A nanobody against a bacterial AIG2-like domain

The chemical problem at this site was to cover greasy side chains while satisfying the polar groups among them. On the target, a bacterial gamma-glutamylcyclotransferase AIG2-like domain-containing protein, helices and loops placed methionine, isoleucine and phenylalanine beside histidines and acidic residues, which are costly to bury without partners.

Target sequence: MKPLFVYGTLCPGRSNAHILEAIGGEWRPGYVTGTFYARGWGAAADFPGIVLDAHGPRVNGYLFLSDRLAAHWPMLDDFEEGYDRVPVEVTTDDGQQISAWIYQLQPRG

Starting nanobody: QVQLQESGGGLVQPGGSLRLSCAASGSDSTIPLMGWYRQPPGKQREWVATISLGGNTDYADSVKGRFAISRDNAKNTVYLQMNDLKPEDTAVYYCNAGKRGFSSWGQGTQVTVSS

Computed backbone of the complex, before any changes:
């Protein structure tokens, strides 16, 4: 079971939080490193996203931990059109490193 | 700017059926995720069902086997077929259209299940 790291409107209290709440799970705050773009490109042109970068600034967000995620990856991939689901190391607020999935912006063409 | 319009609510006796519709307008593309939520009297809004662009569905335990969500991608319209309705299904039903970066909600349609 690999959690999902979110950093935008899927986060708790944000406009799409209800999508993950419907799956059910637990939240842990943390961060990844990368360049955050307020506007993406391609299918993501009107929406923000990250490009991961081990030397980039911290981007705060939340791990979503759920045994039910495996059944919902196709739905989440559809929701995240214009982004790629890739592995990432997340640093939690208490200093743990957790391997997770993240949706980052697709490469520029 | 996505605008949602629900329809199909009403008064129905226990055991009856209703079909809700929600039409989305103002989108340049097919909406990746649509769903139904409900707010019973005096309670918080709760999830009912979701359907993705690829046709993946999921349901709250309280409605599994009784409700069926479907969508017509060409019309950007989602439906909720509600069968074997019970008094606890009484609520305002809301349509949601979700895309990364925004979420849109309809105005709601009242469903009342009463003898």
């Amino acid at each position: 079971m690999k959690p999902l790291f979110v950093y935008g409107t899927l986060c708790p209290g944000r406009s799409n939080a209800h999508i993950l709440e419907a799956i059910g799970g637990e939240w842990r705050p943390g961060y990844v490193t990368g360049t955050f773009y307020a506007r993406g490109w391609g299918a993501a042109a009107d929406f923000p996203g990250i490009v991961l970068d081990a030397h980039g600034p911290r981007v705060n967000g939340y791990l979503f931990l759920s045994d039910r995620l495996a059944a919902h990856w196709p739905m989440l991939d559809d929701f995240e059109e214009g982004y790629d689901r890739v592995p990432v190391e997340v640093t939690t607020d208490d200093g743990q490193q957790i391997s997770a999935w993240i949706y980052q912006l697709q490469p520029r063409g | 700017q996505v605008q949602l319009q629900e329809s199909g609510g009403g008064l129905v006796q226990p055991g009856g059926s209703l079909r809700l519709s929600c039409a989305a307008s103002g989108s340049d593309s097919t909406i990746p995720l649509m769903g139904w939520y409900r707010q019973p009297p005096g309670k918080q809004r709760e999830w009912v069902a979701t359907i993705s662009l690829g046709g993946n569905t999921d349901y709250a335990d309280s409605v599994k086997g009784r409700f069926a969500i479907s969508r017509d991608n060409a019309k950007n319209t989602v439906y909720l077929q509600m069968n074997d309705l019970k008094p606890e299904d009484t609520a305002v039903y809301y349509c949601n259209a979700g895309k990364r970066g925004f979420s849109s909600w309809g105005q709601g349609t009242q469903v009342t299940v009463s003898s």

All structures and binding outcomes here were computed, and none was measured. Numbering is sequential along each chain and follows no antibody scheme. Each mutant was made from and compared with the current lead, initially the starting nanobody.

In simulations of the complex, the S52->T/K99->Y/G101->D mutant was predicted to bind less favorably than the current lead. In CDR2, S52 had lain against target M75 and hydrogen-bonded to target D78. In CDR3, the backbones of K99 and G101 had bonded to target N16 and T9, respectively. The mutant could not be placed reliably, so the responsible mutation remained unknown.

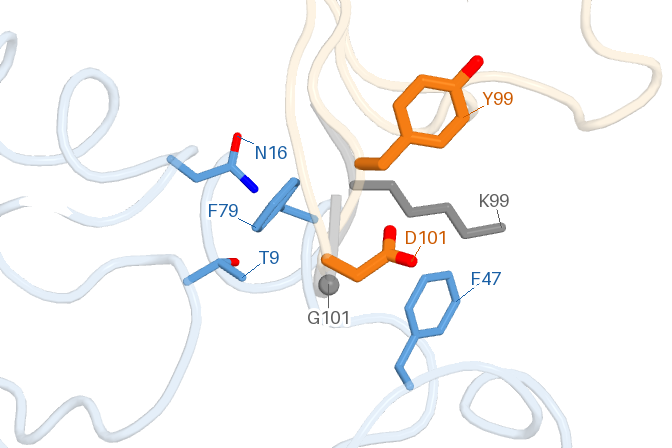
G101->D and K99->Y, with old side chains in gray, new ones in orange and target T9, N16, F47 and F79 in blue. The close-ups each come from a single predicted structure, whose polar contacts are dashed; the description keeps to bonds found in a majority of the models.

L33->G/S52->H/G101->S seemed to diminish predicted affinity. L33 in CDR1 had covered a hydrophobic patch formed by target I19, M75 and F79. Glycine offered no side chain for that patch, and histidine may have fitted poorly where S52 met target D78, though no dependable model was available to check either idea.

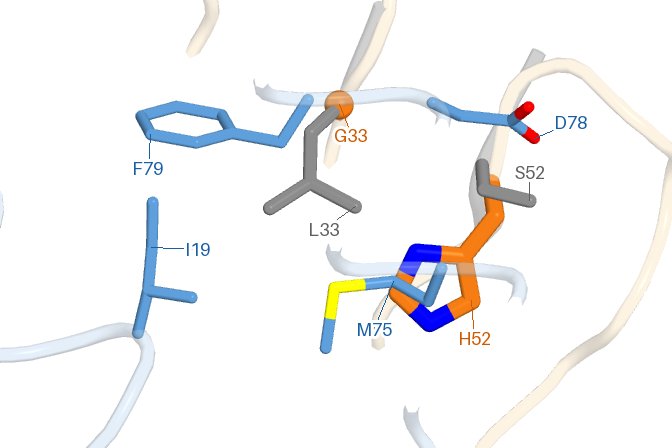
S52->H and L33->G, laid onto the earlier design's pose, with target I19, M75, D78 and F79.

The G54->L/R100->Y change seemed to hurt modelled binding. The binder's G54 backbone had bonded to target D78, while R100 had formed a salt bridge with target E80 and a hydrogen bond with target Y7. The new contacts were uncertain, but tyrosine lacked the charge needed for that bridge.

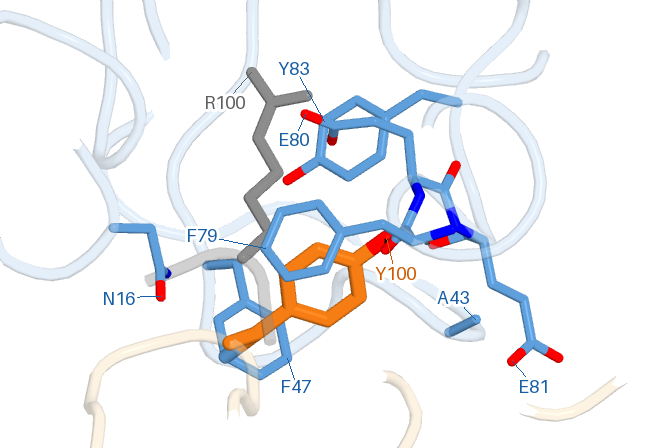
R100->Y among target F47, F79, E80, E81 and Y83.

For P32->R/N56->Y/S103->T, the prediction was likely worse binding. Binder P32 had rested on target F79, N56 had grazed target P74, M75 and D78, and S103 had bonded to target S15 and N16. All the replacements added bulk, but without a trustworthy pose, crowding was only a guess.

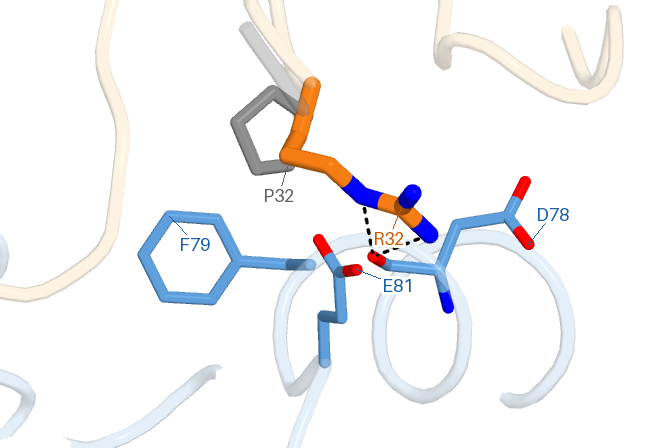
P32->R beside target D78, F79 and E81.

When simulated with the target, L33->F/D58->T/R100->I was predicted to bind less favorably than the current lead, still the starting nanobody. It enlarged the residue on the hydrophobic patch, replaced the aspartate bonded to target H72 and removed the charge facing target E80. No clear binding geometry emerged to separate these effects.

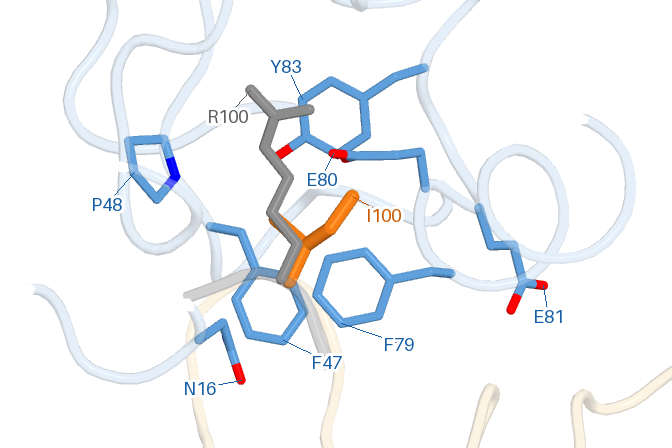
R100->I, laid onto the earlier design's pose, with target F47, F79, E80 and Y83.

D58->N/G98->S seemed to enhance predicted affinity greatly, and this mutant became the current lead. N58 stayed against target H72 but bonded to the backbone of target A71, plausibly because an amide can donate a hydrogen bond where a carboxylate cannot. S98 gained a hydrogen bond to target H18, where glycine had only brushed the surface. Binder F102 and S103 lost their bonds to target N16. Neither mutation was tested alone, so the gain belonged to the pair.

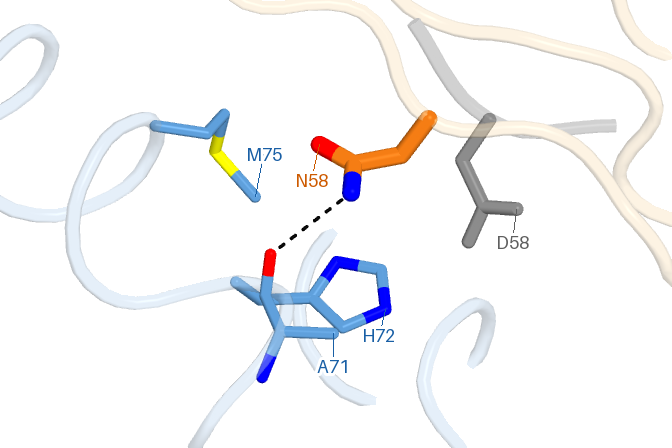
D58->N with target A71, H72 and M75.

The P32->K/K99->T/R100->K change seemed to help computed binding greatly, and all three mutations were carried forward. K32 kept proline's contact with target F79 and added a salt bridge to target E81 and a bond to the target D78 backbone. T99 retained the backbone bond to target N16 but left target F47. K100 gave up arginine's bonds to target Y7 and Y83 and, in this model, its salt bridge. It lay against target F47, F79, E80 and Y83, with its backbone bonded to target T9 and N16. Lysine may have suited both places by laying its methylenes on aromatic rings with its charge near acids.

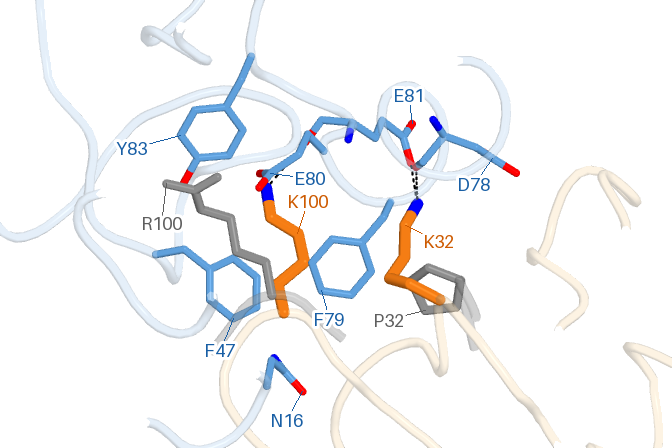
R100->K and P32->K with target F47, D78, F79, E80, E81 and Y83.

In short, G54->R/S98->A likely made no change to predicted binding, and it was not kept. R54 leaned on target D78 in place of glycine's backbone bond, and A98 lost the bonds that serine made to target N16 and H18 in the current lead. Binder S103 picked up those partners and N56 bonded to target D78, which may have compensated.

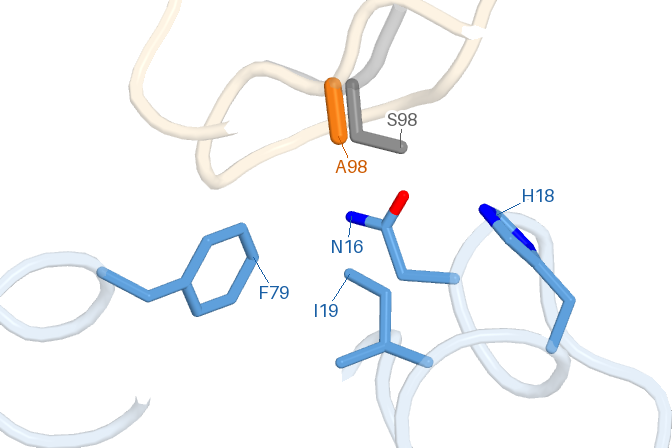
S98->A with target N16, H18, I19 and F79.

In simulations, the S29->Y/G101->M/F102->E mutant was predicted to bind more favorably than the current lead and replaced it. S29 had made no lasting contact, whereas Y29 reached target D46 and F47. M101 also settled against target F47 while preserving glycine's backbone bond to target S15. E102, like the phenylalanine before it, only skimmed target S15 and N16. Fuller coverage of the target F47 ring was a plausible source of the joint gain.

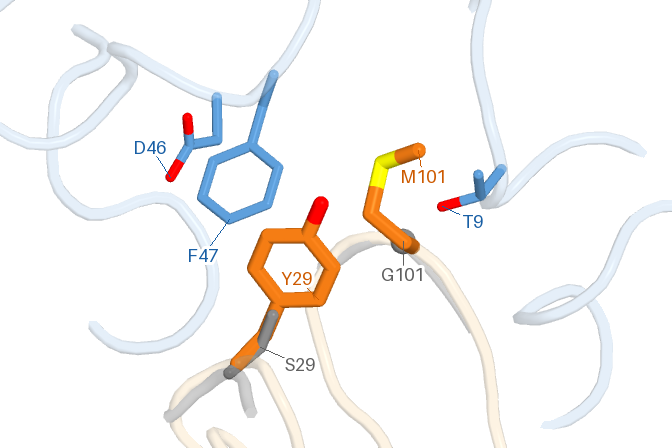
G101->M and S29->Y with target T9, D46 and F47.

Y29->F/K32->F/K100->D seemed to diminish predicted affinity sharply. In the current lead, K32 and K100 formed salt bridges with target E81 and E80, respectively. The mutant removed the first charge and reversed the second, besides deleting the Y29 hydroxyl. A mismatch with this acidic loop was a reasonable inference, although the complex could not be modelled with confidence.

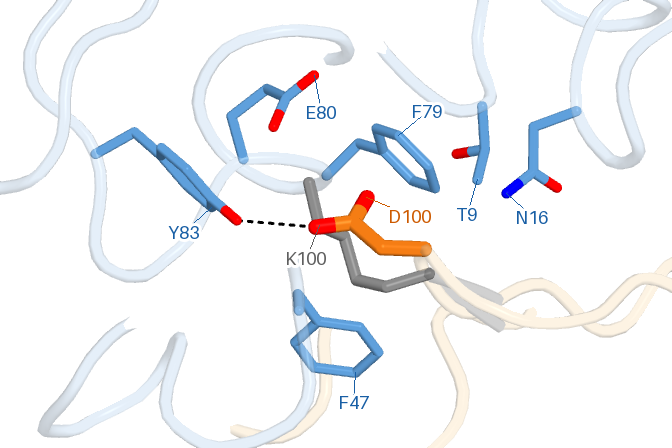
K100->D among target T9, N16, F47, F79, E80 and Y83.

The N56->F/T99->G change seemed to do nothing for modelled binding, and the current lead stood. F56 added target D78 to asparagine's contacts with target P74 and M75. G99 still bonded to target N16 through its backbone, which required no side chain. Binder M101 gained contact with target T9 and P48 while Y29 left target D46 and F47, so gains and losses may have cancelled.

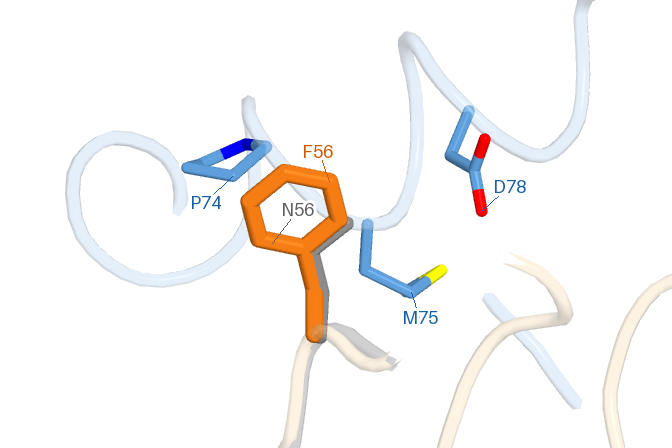
N56->F beside target P74, M75 and D78.

The short version for N96->D/T99->R was a prediction of far worse binding. Binder N96 had touched and hydrogen-bonded to target H18, and T99 had bonded to target N16. Aspartate removed the amide's donor group and arginine added bulk and charge, but no reliable structure showed which mattered.

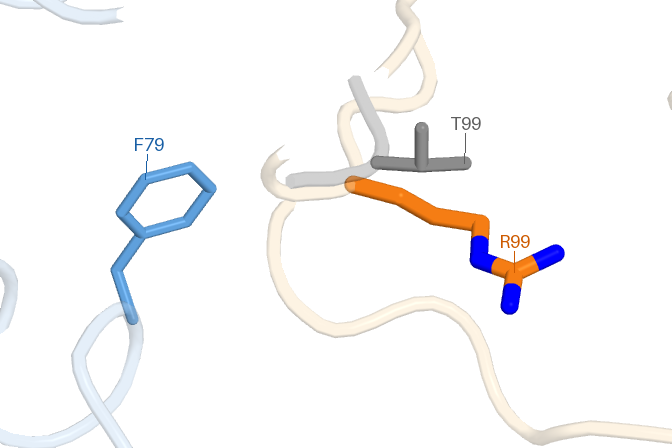
T99->R near target F79.

In the simulated complex, G54->A/K100->Y/S103->Y was computed to bind far less favorably than the current lead. The binder's G54 had bonded to target D78, K100 had paired with target E80, and S103 had bonded to the target S15 backbone. The mutant's placement was unresolved. As with R100->Y, lost charge may have contributed, and the new rings may also have crowded CDR3.

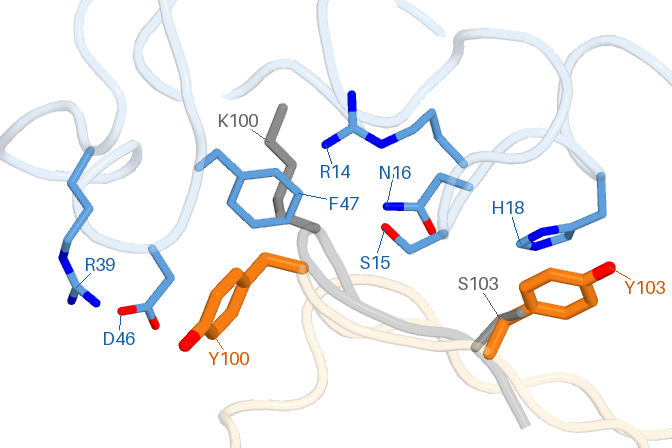
K100->Y and S103->Y with target S15, N16, H18, D46 and F47.

Y29->D/K32->R/L33->V seemed to leave predicted affinity intact and was not adopted. D29 held target F47 but lost target D46. R32 stayed on target F79 and exchanged the salt bridge for bonds to the backbone of target A43, F79 and E81. V33 kept target M75 while trading target I19 for F79. Another long cation and a smaller aliphatic residue thus appeared tolerable, at least in this combination.

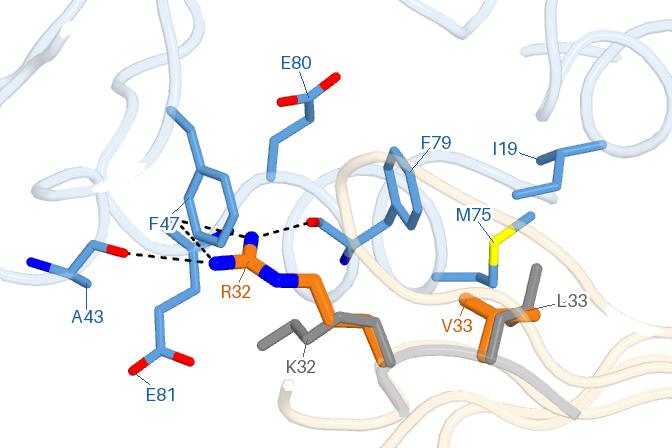
K32->R and L33->V with target I19, A43, M75, F79 and E81.

The Y29->L/S52->T/S103->Y change seemed to hurt computed binding badly. It altered the tyrosine on target D46 and F47 and the serines bonded to target D78 and S15, and it yielded no credible pose. S52->T and S103->Y had each appeared in an earlier unfavorable mutant, suggesting limited room at these serines, although neither was isolated.

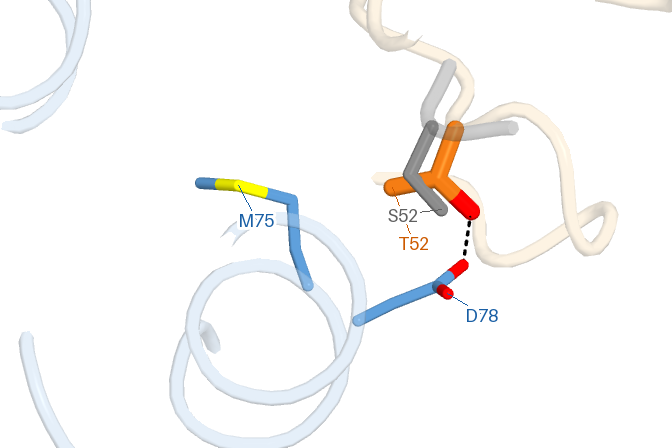
S52->T beside target M75 and D78.

For Y29->V/G54->I/N58->T, the predictions pointed to likely worse binding. V29 no longer held target D46 or F47, and I54 touched target D78 without glycine's backbone bond. T58 remained on target H72 but lost the bond to the target A71 backbone, perhaps because it was too short. New contacts elsewhere, including binder Y37 on target H18, apparently did not make up the difference.

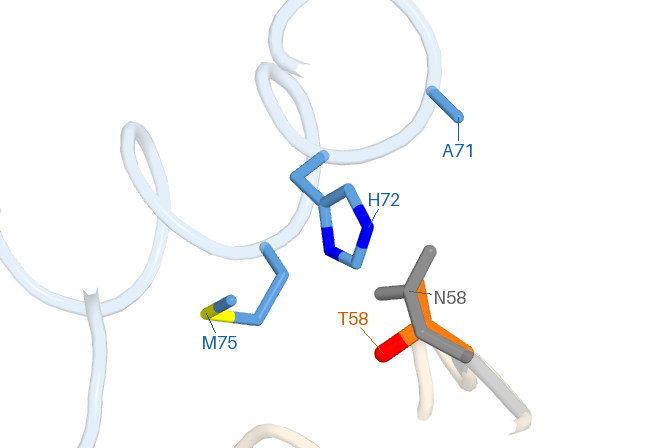
N58->T with target A71, H72 and M75.

In simulations, L33->K/S98->N/S103->N was predicted to bind far less favorably than the current lead. Lysine put a charge where leucine had covered target I19 and M75, and larger amides replaced the serines bonded to target S15, N16 and H18. Burying that charge could have been costly, but the mutant's geometry was too uncertain to tell.

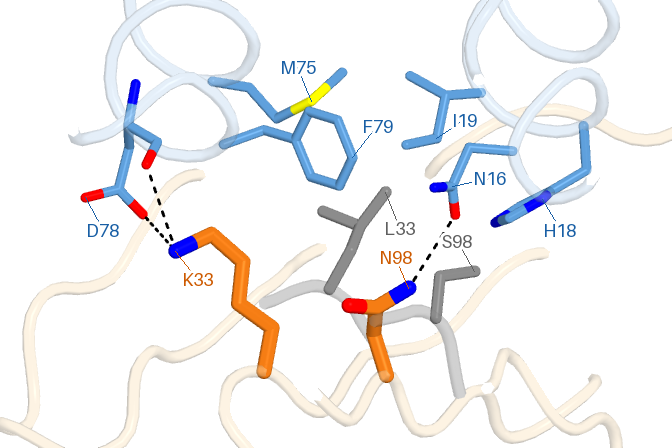
L33->K and S98->N with target N16, H18, I19, M75 and F79.

G54->N/N58->W seemed to diminish predicted affinity severely. The local contacts did not explain this: N54 still bonded to target D78, and W58 kept the bond to the target A71 backbone while spreading from target H72 onto P74 and M75. The added bulk may have disturbed other residues, since binder S52 left target M75, N56 left target P74, and K32 lost its bond to the target D78 backbone.

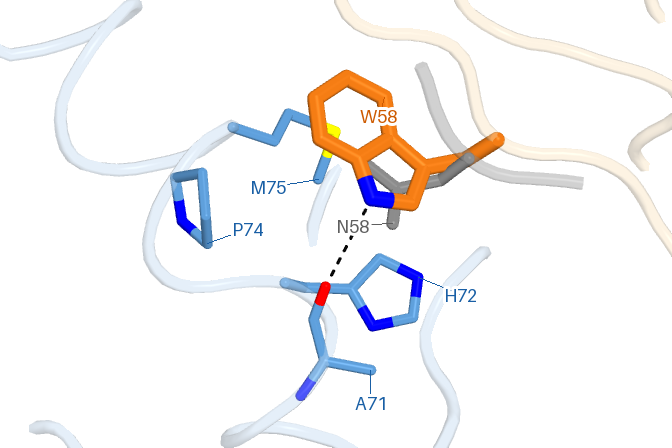
N58->W with target A71, H72, P74 and M75.

The Y29->K/S98->N/T99->W change seemed to hurt modelled binding greatly. K29 lost tyrosine's hold on target D46 and F47. N98 kept the bond to target H18 and touched target I19 but no longer bonded to target N16, while W99 merely preserved the existing backbone bond. Binder K100 also came off target F79, suggesting that the larger residues had shifted CDR3.

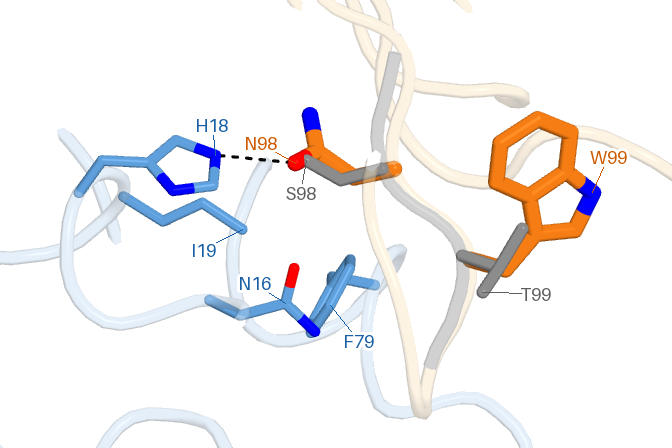
S98->N and T99->W with target N16, H18, I19 and F79.

The best design overall carried S29->Y/P32->K/D58->N/G98->S/K99->T/R100->K/G101->M/F102->E. It had a confidently modelled interface and was predicted to bind far better than the starting nanobody.

Final sequence: QVQLQESGGGLVQPGGSLRLSCAASGSDYTIKLMGWYRQPPGKQREWVATISLGGNTNYADSVKGRFAISRDNAKNTVYLQMNDLKPEDTAVYYCNASTKMESSWGQGTQVTVSS

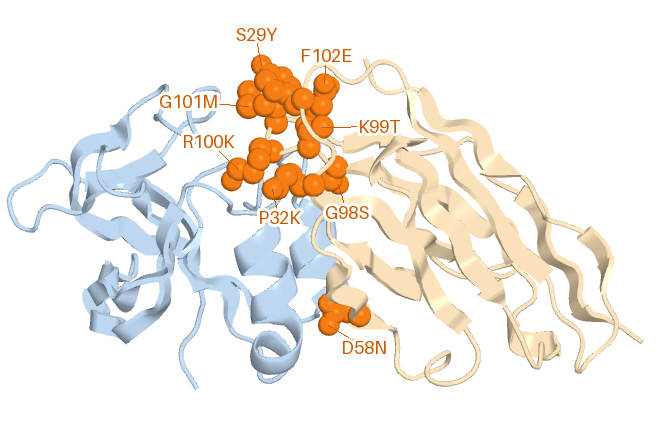
The whole final complex, with the target in pale blue, the binder in pale orange and side chains that differ from the start as orange spheres.

The predictions favored long, positive side chains at binder positions 32 and 100, lying across target F79 beside the acidic target residues E80 and E81. They favored an aliphatic residue at binder 33 against target M75, and coverage of target F47, here by binder Y29 and M101 alongside K100. Compact polar residues supplied the hydrogen bonds around these contacts: binder S52 to target D78, N58 to the target A71 backbone, N96 and S98 to target H18, and S103 to the target S15 backbone. The binder's main chain at 99 to 101 engaged target T9, S15 and N16, while framework W47 and W105 rested on target A22 and H18.

Because mutations always came in groups, the preference at any single position remained an inference. Some variation was tolerated at binder 29, 54, 56, 98 and 99, although no mutant that replaced G54 improved on its lead. The predictions disfavored mutants that removed the positive charge at binder 100, put glycine, lysine or phenylalanine at 33, made 96 acidic, placed threonine or tryptophan at 58, or enlarged the serines at 52, 98 and 103.